The target is thioredoxin from Gemella: MREITDKEFFELSKTDSVKVFDFWAPWCGPCRMLAPVLEEVAGEFSNIEFYKVNVDENQEAAGEFGIMSIPTLLIMKNGEVLEEKTGYQPKEALVELLSKF

The starting nanobody, numbered sequentially along its chain: QVQLQESGGGLVQAGGSLRLSCAASERTSSISNMGWFRQGPGKEREFAAAIILSDGFTYYADSVKGRFTISRDNDKNTVYLQMNSLKPDDTAVYYCAAIVITSVDSNGGLKFKTYWGQGTQVTVSS

This is the structural model for those sequences.
Amino acid sequence: MREITDKEFFELSKTDSVKVFDFWAPWCGPCRMLAPVLEEVAGEFSNIEFYKVNVDENQEAAGEFGIMSIPTLLIMKNGEVLEEKTGYQPKEALVELLSKF
Amino acid sequence: QVQLQESGGGLVQAGGSLRLSCAASERTSSISNMGWFRQGPGKEREFAAAIILSDGFTYYADSVKGRFTISRDNDKNTVYLQMNSLKPDDTAVYYCAAIVITSVDSNGGLKFKTYWGQGTQVTVSS
């Protein structure tokens, strides 16, 4: 999954396709548990783009969207948040969630 | 609820060493990882070092790599931070943190909470 900056996040989140943004940090054990699950899920949704935002290096997006815990997934389209999920989710739960889009 | 007990802070001259320790009250596998954050005068709290308890992977902030080493006691929920080659810029309150699994839902989803110690002051004189 491509790692992006705050600037890229603010530009990509405004586009017309469904995007998933994983707010994470390298020191976060639960974030490391979620990463391989997201890679598998990304392979099942060609219409959805997946990105990572390292909150230690990029603090503006997390602040703007009130991200107070990691991992947090933001699902966005056209500048609007469609869903927000905190914590770890297994593959089947994420596939079910993303199938709505 | 997890309680974290920090010790080992103090005053040291530049180039010196200190060893911090942090004991977690809970001995269960519910602790995902432990680590150290620090807050210098007039600065935001920043990450310093972490260890993943399941496999022993370690992570360090660039500012401390090669100087700090995080480790754990094999049989206890205790972590250590060995701080070598200390600089005045390392002056901070050092906080132990633990990320703990707080719930598991029927679909296998996990929720987490971060617990913080009270902090221990490290002062590095020039």
């Amino acid at each position: 999954m491509r790692e992006i900056t705050d600037k890229e996040f603010f530009e990509l989140s405004k586009t017309d396709s469904v995007k998933v943004f994983d707010f994470w940090a390298p020191w976060c054990g639960p974030c490391r548990m979620l990463a391989p699950v997201l890679e598998e899920v990304a392979g099942e949704f060609s219409n959805i783009e997946f990105y990572k935002v390292n909150v230690d290096e990029n603090q503006e997006a997390a602040g703007e969207f009130g991200i107070m815990s990691i991992p947090t997934l933001l699902i966005m389209k056209n500048g609007e948040v469609l869903e927000e999920k905190t914590g770890y989710q297994p593959k089947e739960a994420l596939v079910e969630l993303l199938s709505k889009f | 609820q997890v309680q974290l007990q920090e010790s080992g802070g103090g005053l040291v001259q530049a180039g010196g060493s200190l060893r911090l320790s942090c004991a977690a009250s809970e001995r269960t596998s519910s602790i995902s990882n432990m680590g150290w954050f620090r807050q210098g005068p007039g600065k935001e709290r920043e990450f310093a070092a972490a260890i993943i308890l399941s496999d022993g992977f370690t992570y360090y902030a660039d500012s401390v790599k090669g100087r700090f080493t995080i480790s754990r006691d094999n049989d206890k929920n205790t972590v250590y931070l060995q701080m070598n080659s200390l600089k005045p810029d390392d002056t901070a309150v050092y906080y132990c943190a633990a990320i703990v699994i707080t719930s598991v839902d029927s679909n296998g989803g996990l929720k987490f909470k971060t617990y913080w110690g009270q902090g221990t002051q490290v002062t590095v004189s020039s």

Every structure and change in binding described here is predicted, not measured.

The first candidate pairs F57Y in CDR2 with F112P in CDR3. The binder's Phe57 grazes target Arg32, while Phe112 rests against target Pro30, Gly87 and Tyr88. With both substitutions in place, the binder is predicted to bind far worse, so the starting design stays. Tyr57 settles against Arg32, but Pro112 keeps only Gly87. Losing the ring at 112 is a likely cause, though the two changes are not separated.

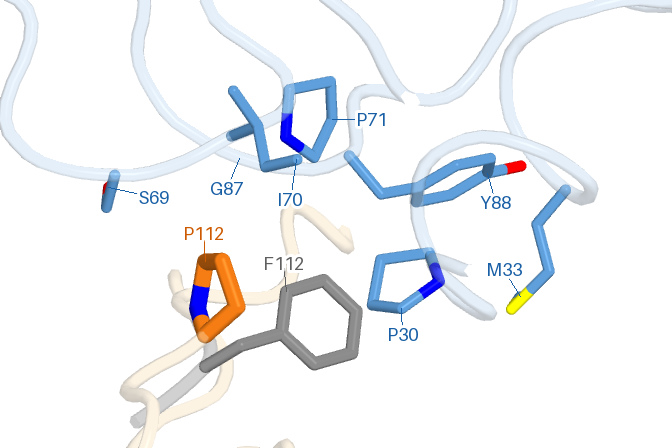
F112P, with the old side chain in gray, the new one in orange and target residues, including Pro30, Gly87 and Tyr88, in blue. These views use one predicted model apiece and draw its polar contacts as dashes; the text follows the consensus of the predictions, so the two can differ.

S32T changes a CDR1 serine that sits against target Pro30. I'd call it a predicted winner, and it becomes the best design so far. Thr32 only brushes target Gly29 and Pro30, but the binder's neighboring Asn33 now nestles against Gly29. The added methyl may help by adjusting how the loop sits.

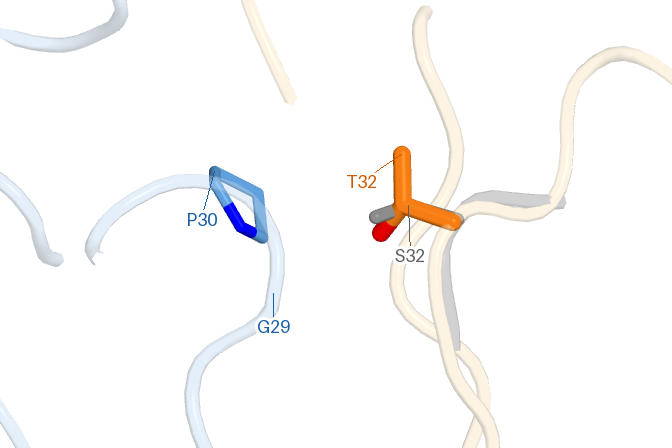
S32T beside target Gly29 and Pro30.

F112V replaces the ring lying across target Pro30, Gly87 and Tyr88. The computed result is a step back from the best design so far. Val112 reaches only Pro30, and the binder's Lys111 loses its hydrogen bonds to target Thr86. Binder Thr32 and Ile99 gain contact with target Pro30 and Cys28, respectively, but valine seems too short to span this patch.

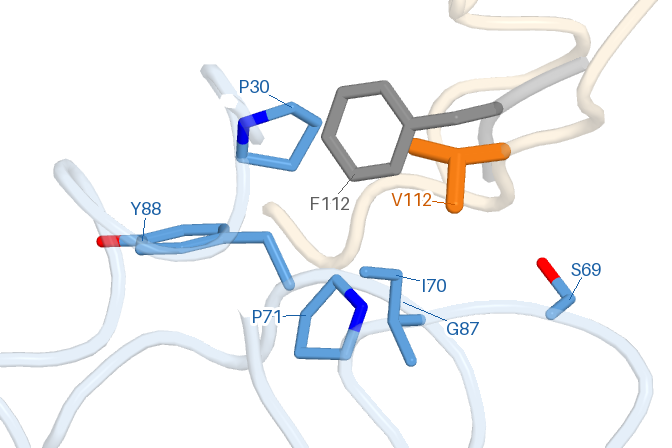
F112V among target Pro30, Gly87 and Tyr88.

S103D and D105N come together in CDR3, where Ser103 has no lasting target contact and Asp105 skims target Gln89. Per the model, the pair probably lowers affinity sharply. Neither new residue holds a contact, the binder shifts, and its Lys111 lets go of target Thr86. Moving a negative charge may reshape the loop, but the direct contacts explain little.

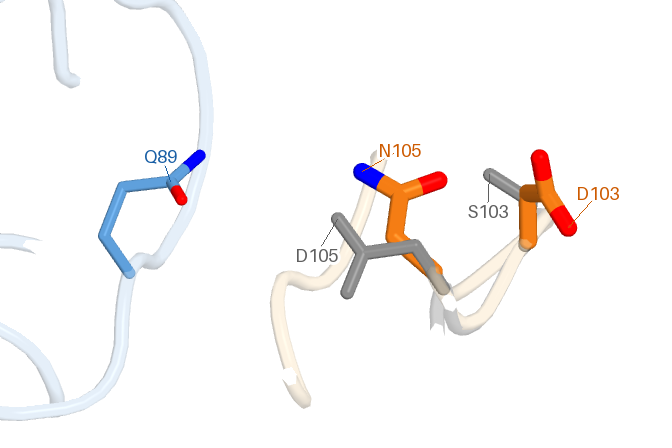
S103D and D105N with target Gln89.

K111H alters the CDR3 lysine that hydrogen-bonds to target Thr86, including its backbone. In the modelled complex, this candidate binds about as favorably as the best design so far and is not kept. His111 only grazes Thr86, suggesting that those bonds add little net benefit, perhaps because water can replace them.

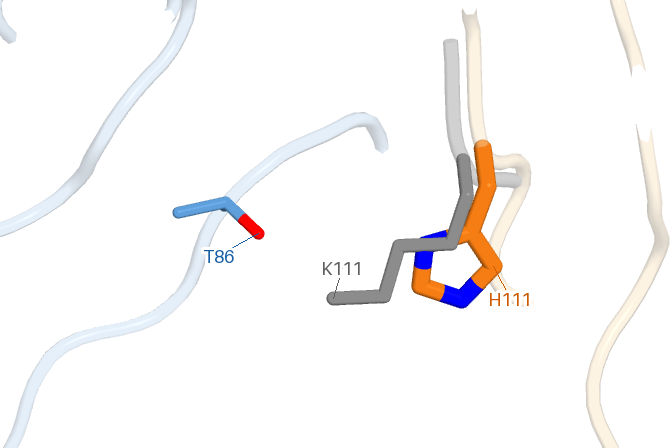
K111H beside target Thr86.

K111L swaps the same lysine, bonded to target Thr86, for a hydrophobic side chain. With leucine in place, the binder is expected to bind about the same, and lysine stays. Leu111 makes only glancing contact with Thr86, again implying that the bonds are dispensable.

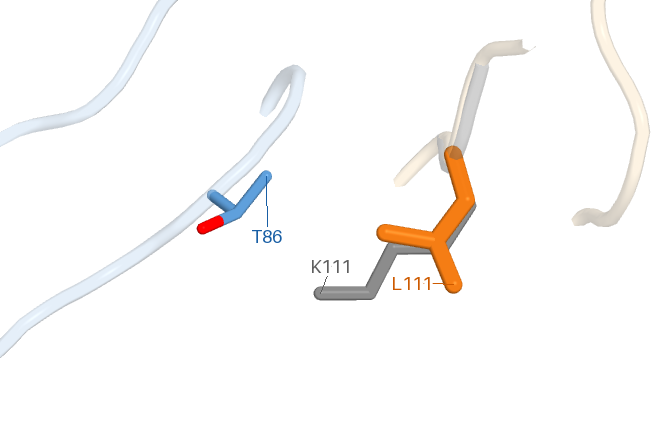
K111L beside target Thr86.

K111P puts proline in place of that partner of target Thr86. I'd call it a loser for predicted binding, by a wide margin. The model cannot place the binder reliably, so there are no new contacts to read. Proline restricts the backbone, which may disturb the flanking binder residues Leu110 and Phe112 in a way histidine and leucine do not.

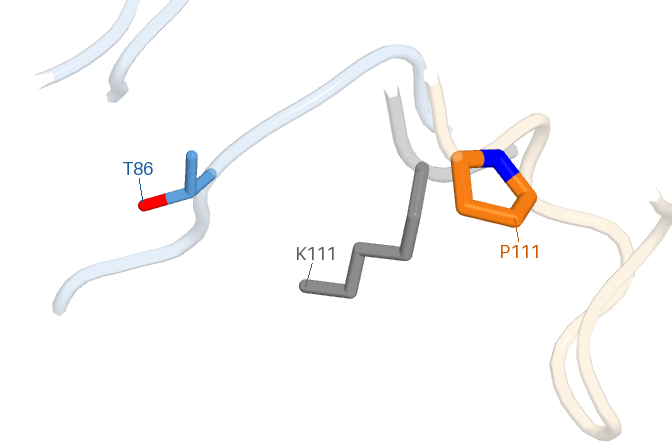
K111P with target Thr86.

I52N changes a CDR2 isoleucine that leans on target Arg32. The prediction is a regression from the best design so far. Asn52 only skims target Gly29 and Arg32. Binder Asn33 also loses its hold on Gly29, and binder Ala50 parts from target Trp27. Isoleucine probably suits the hydrocarbon stretch of arginine better than a polar amide does.

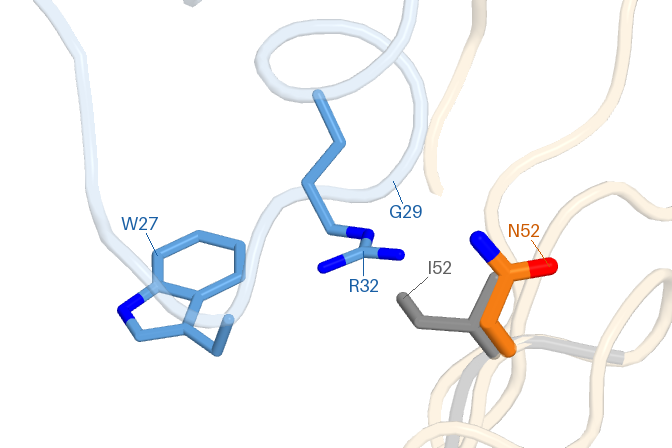
I52N near target Trp27, Gly29 and Arg32.

The next candidate combines I99M and F112Y in CDR3. Ile99 touches target Trp27 and Pro30, and Phe112 covers target Pro30, Gly87 and Tyr88. According to the model, affinity probably falls. The binder shifts, with Met99 adding target Cys28 and Tyr112 giving up Gly87. Either longer side chain could be nudging it out of a snug fit.

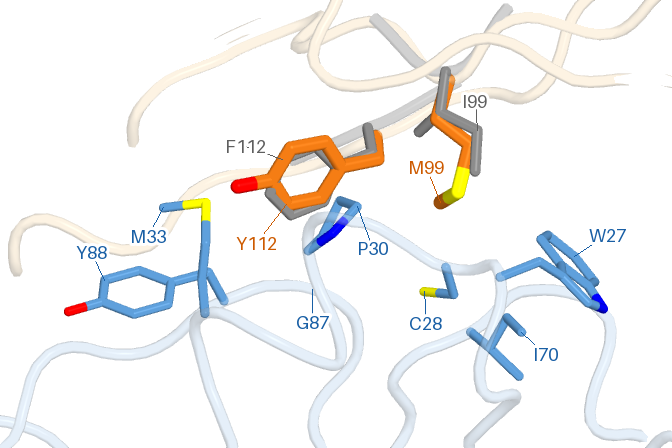
I99M and F112Y with target Trp27, Cys28, Pro30, Gly87 and Tyr88.

T32Y puts an aromatic ring where the binder's threonine lightly meets target Gly29 and Pro30. In the computed complex, it binds far less favorably than the best design so far. The binder docks differently, with Tyr32 lying against target Trp27 and hydrogen-bonding to its backbone. The ring is probably too large for the original site.

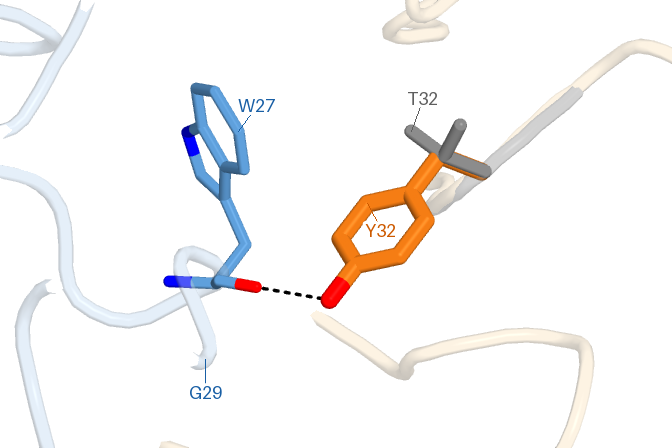
T32Y near target Trp27 and Gly29, with the old binder laid onto the new pose.

F57Y and Y59V change two CDR2 rings: Phe57, which by now rests on target Arg32, and Tyr59, which meets target Pro26. With both in place, the binder is predicted to bind better, and both carry forward. Tyr57 and Val59 keep the same partners, so the contacts do not explain the gain, and neither substitution can claim it alone. Tyr57's presence here does point toward F112P as the first candidate's problem.

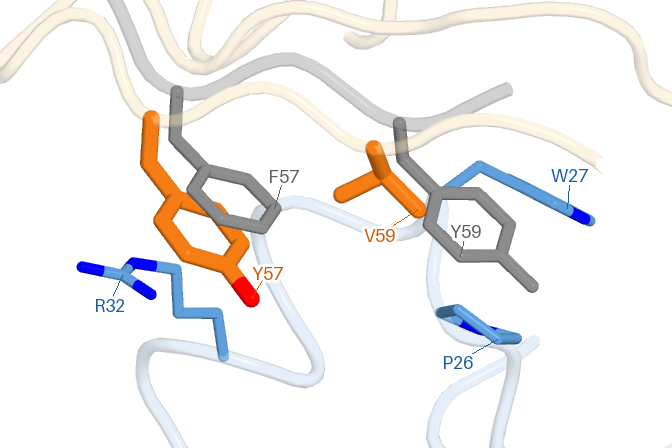
F57Y and Y59V with target Pro26, Trp27 and Arg32.

T32V exchanges a hydroxyl for a methyl on the residue brushing target Gly29 and Pro30. I'd call this a winner for modelled binding, and it joins the best design so far. Val32 fits closely against both. Glycine and the proline ring offer a largely nonpolar surface, which likely suits valine better than the similarly shaped threonine.

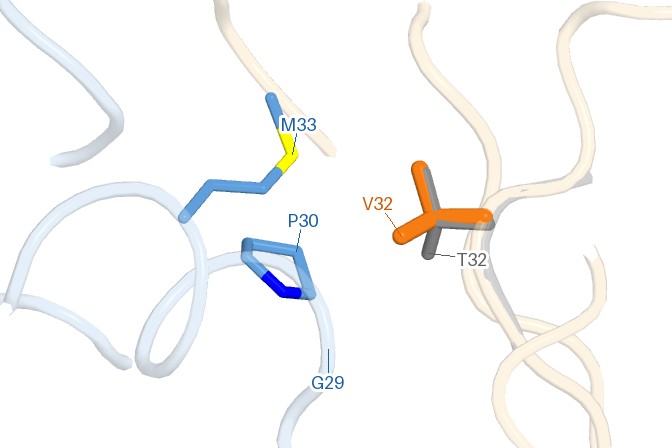
T32V beside target Gly29, Pro30 and Met33.

V32I and A50M enlarge two binder residues: Val32, against target Gly29 and Pro30, and CDR2's Ala50, against target Trp27. The computed outcome is a large regression from the best design so far. The binder adopts another orientation, with Ile32 on Trp27 and Met50 on target Asp56. Crowding at either position, or both, could be responsible.

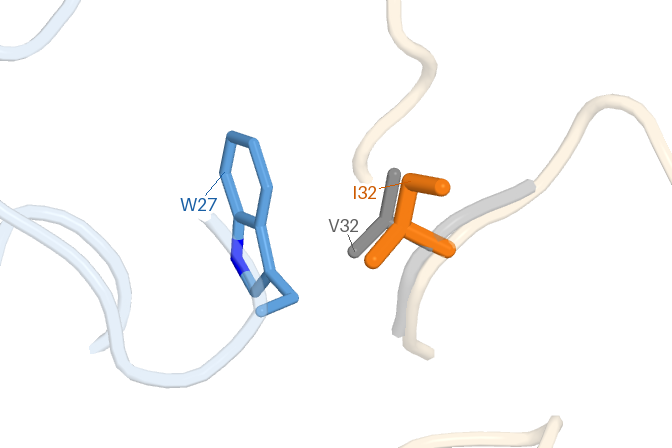
V32I near target Trp27, with the old binder laid onto the new pose.

V32E brings a charge to the valine's place against target Gly29 and Pro30. Per the model, it probably lowers affinity. Glu32 keeps both contacts, so the cost may come from drawing a carboxylate partly out of water without a charged partner.

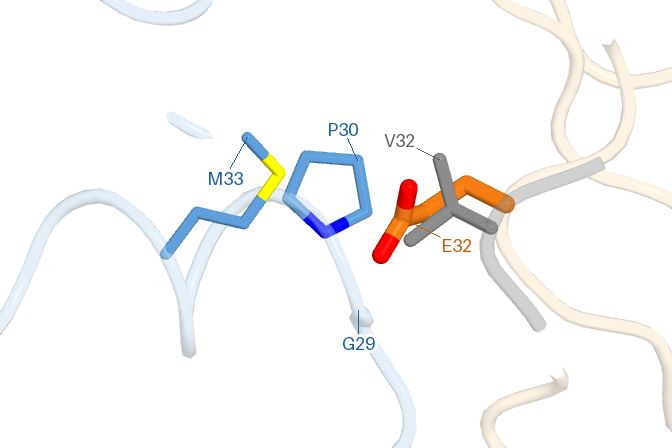
V32E beside target Gly29, Pro30 and Met33.

G108W changes a CDR3 glycine in faint contact with target Tyr88 and Pro90. As modelled, this candidate binds far less favorably than the best design so far. No dependable arrangement of the complex emerges. Tryptophan may not fit, or the loop may need glycine's flexibility.

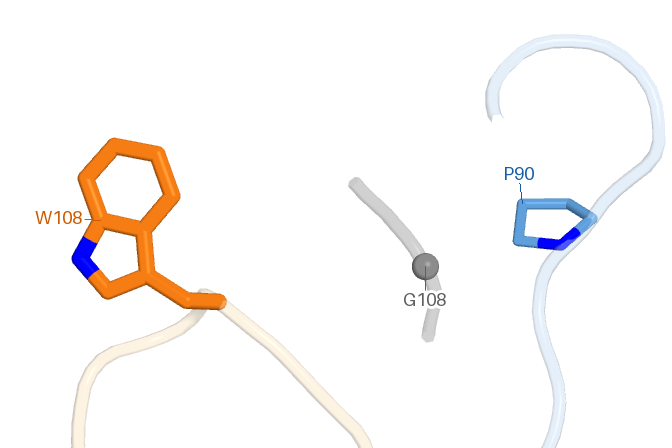
G108W near target Pro90, with the variant laid onto the earlier design's pose.

Y57L comes with L110F. Binder Tyr57 lies on target Arg32, while CDR3's Leu110 sits against target Tyr88 and shares a backbone hydrogen bond with it. With these substitutions, the binder is expected to bind far worse. The contacts survive, and Phe110 even adds target Met33, so they do not explain the drop. Crowding at 110 or losing the ring at 57 might.

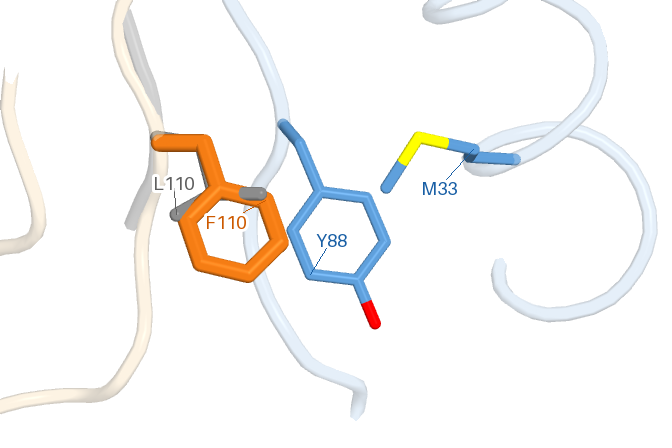
L110F with target Met33 and Tyr88.

The best design overall carries S32V, F57Y and Y59V. Its interface is confidently modelled, and it is predicted to bind far better than the start.

Its sequence: QVQLQESGGGLVQAGGSLRLSCAASERTSSIVNMGWFRQGPGKEREFAAAIILSDGYTVYADSVKGRFTISRDNDKNTVYLQMNSLKPDDTAVYYCAAIVITSVDSNGGLKFKTYWGQGTQVTVSS

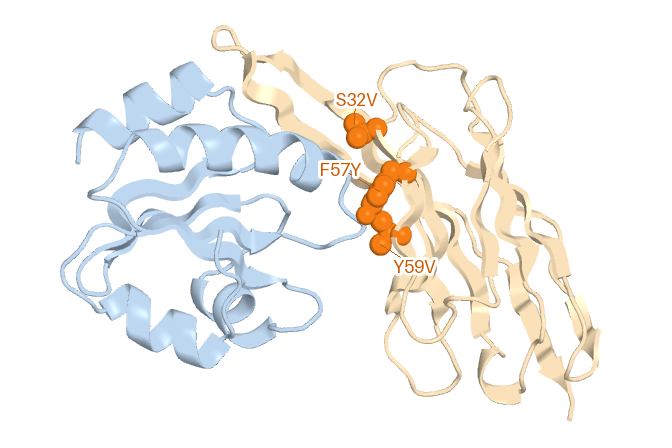
The final complex, with the target in pale blue, the binder in pale orange and the side chains changed from the start as orange spheres.

The predictions favor a close, mostly nonpolar fit around target Trp27, Gly29 and Pro30. The binder's framework residues Phe37 and Phe47 join Ala50 and Ile99 around Trp27, while its Asn33 hydrogen-bonds to the target backbone there. Binder position 32 does best with a compact hydrophobic residue, valine, and poorly with tyrosine or glutamate. In CDR2, the favored combination sets Ile52 and Tyr57 against target Arg32, and Val59 against target Pro26.

In CDR3, the predictions favor Phe112 bridging target Pro30, Gly87 and Tyr88, with Leu110 paired to Tyr88. Binder position 111 accepts lysine, histidine or leucine, but not proline. They argue against shrinking Phe112, making Ile52 polar, putting a bulky residue at Gly108 or moving the loop's negative charge from 105 to 103.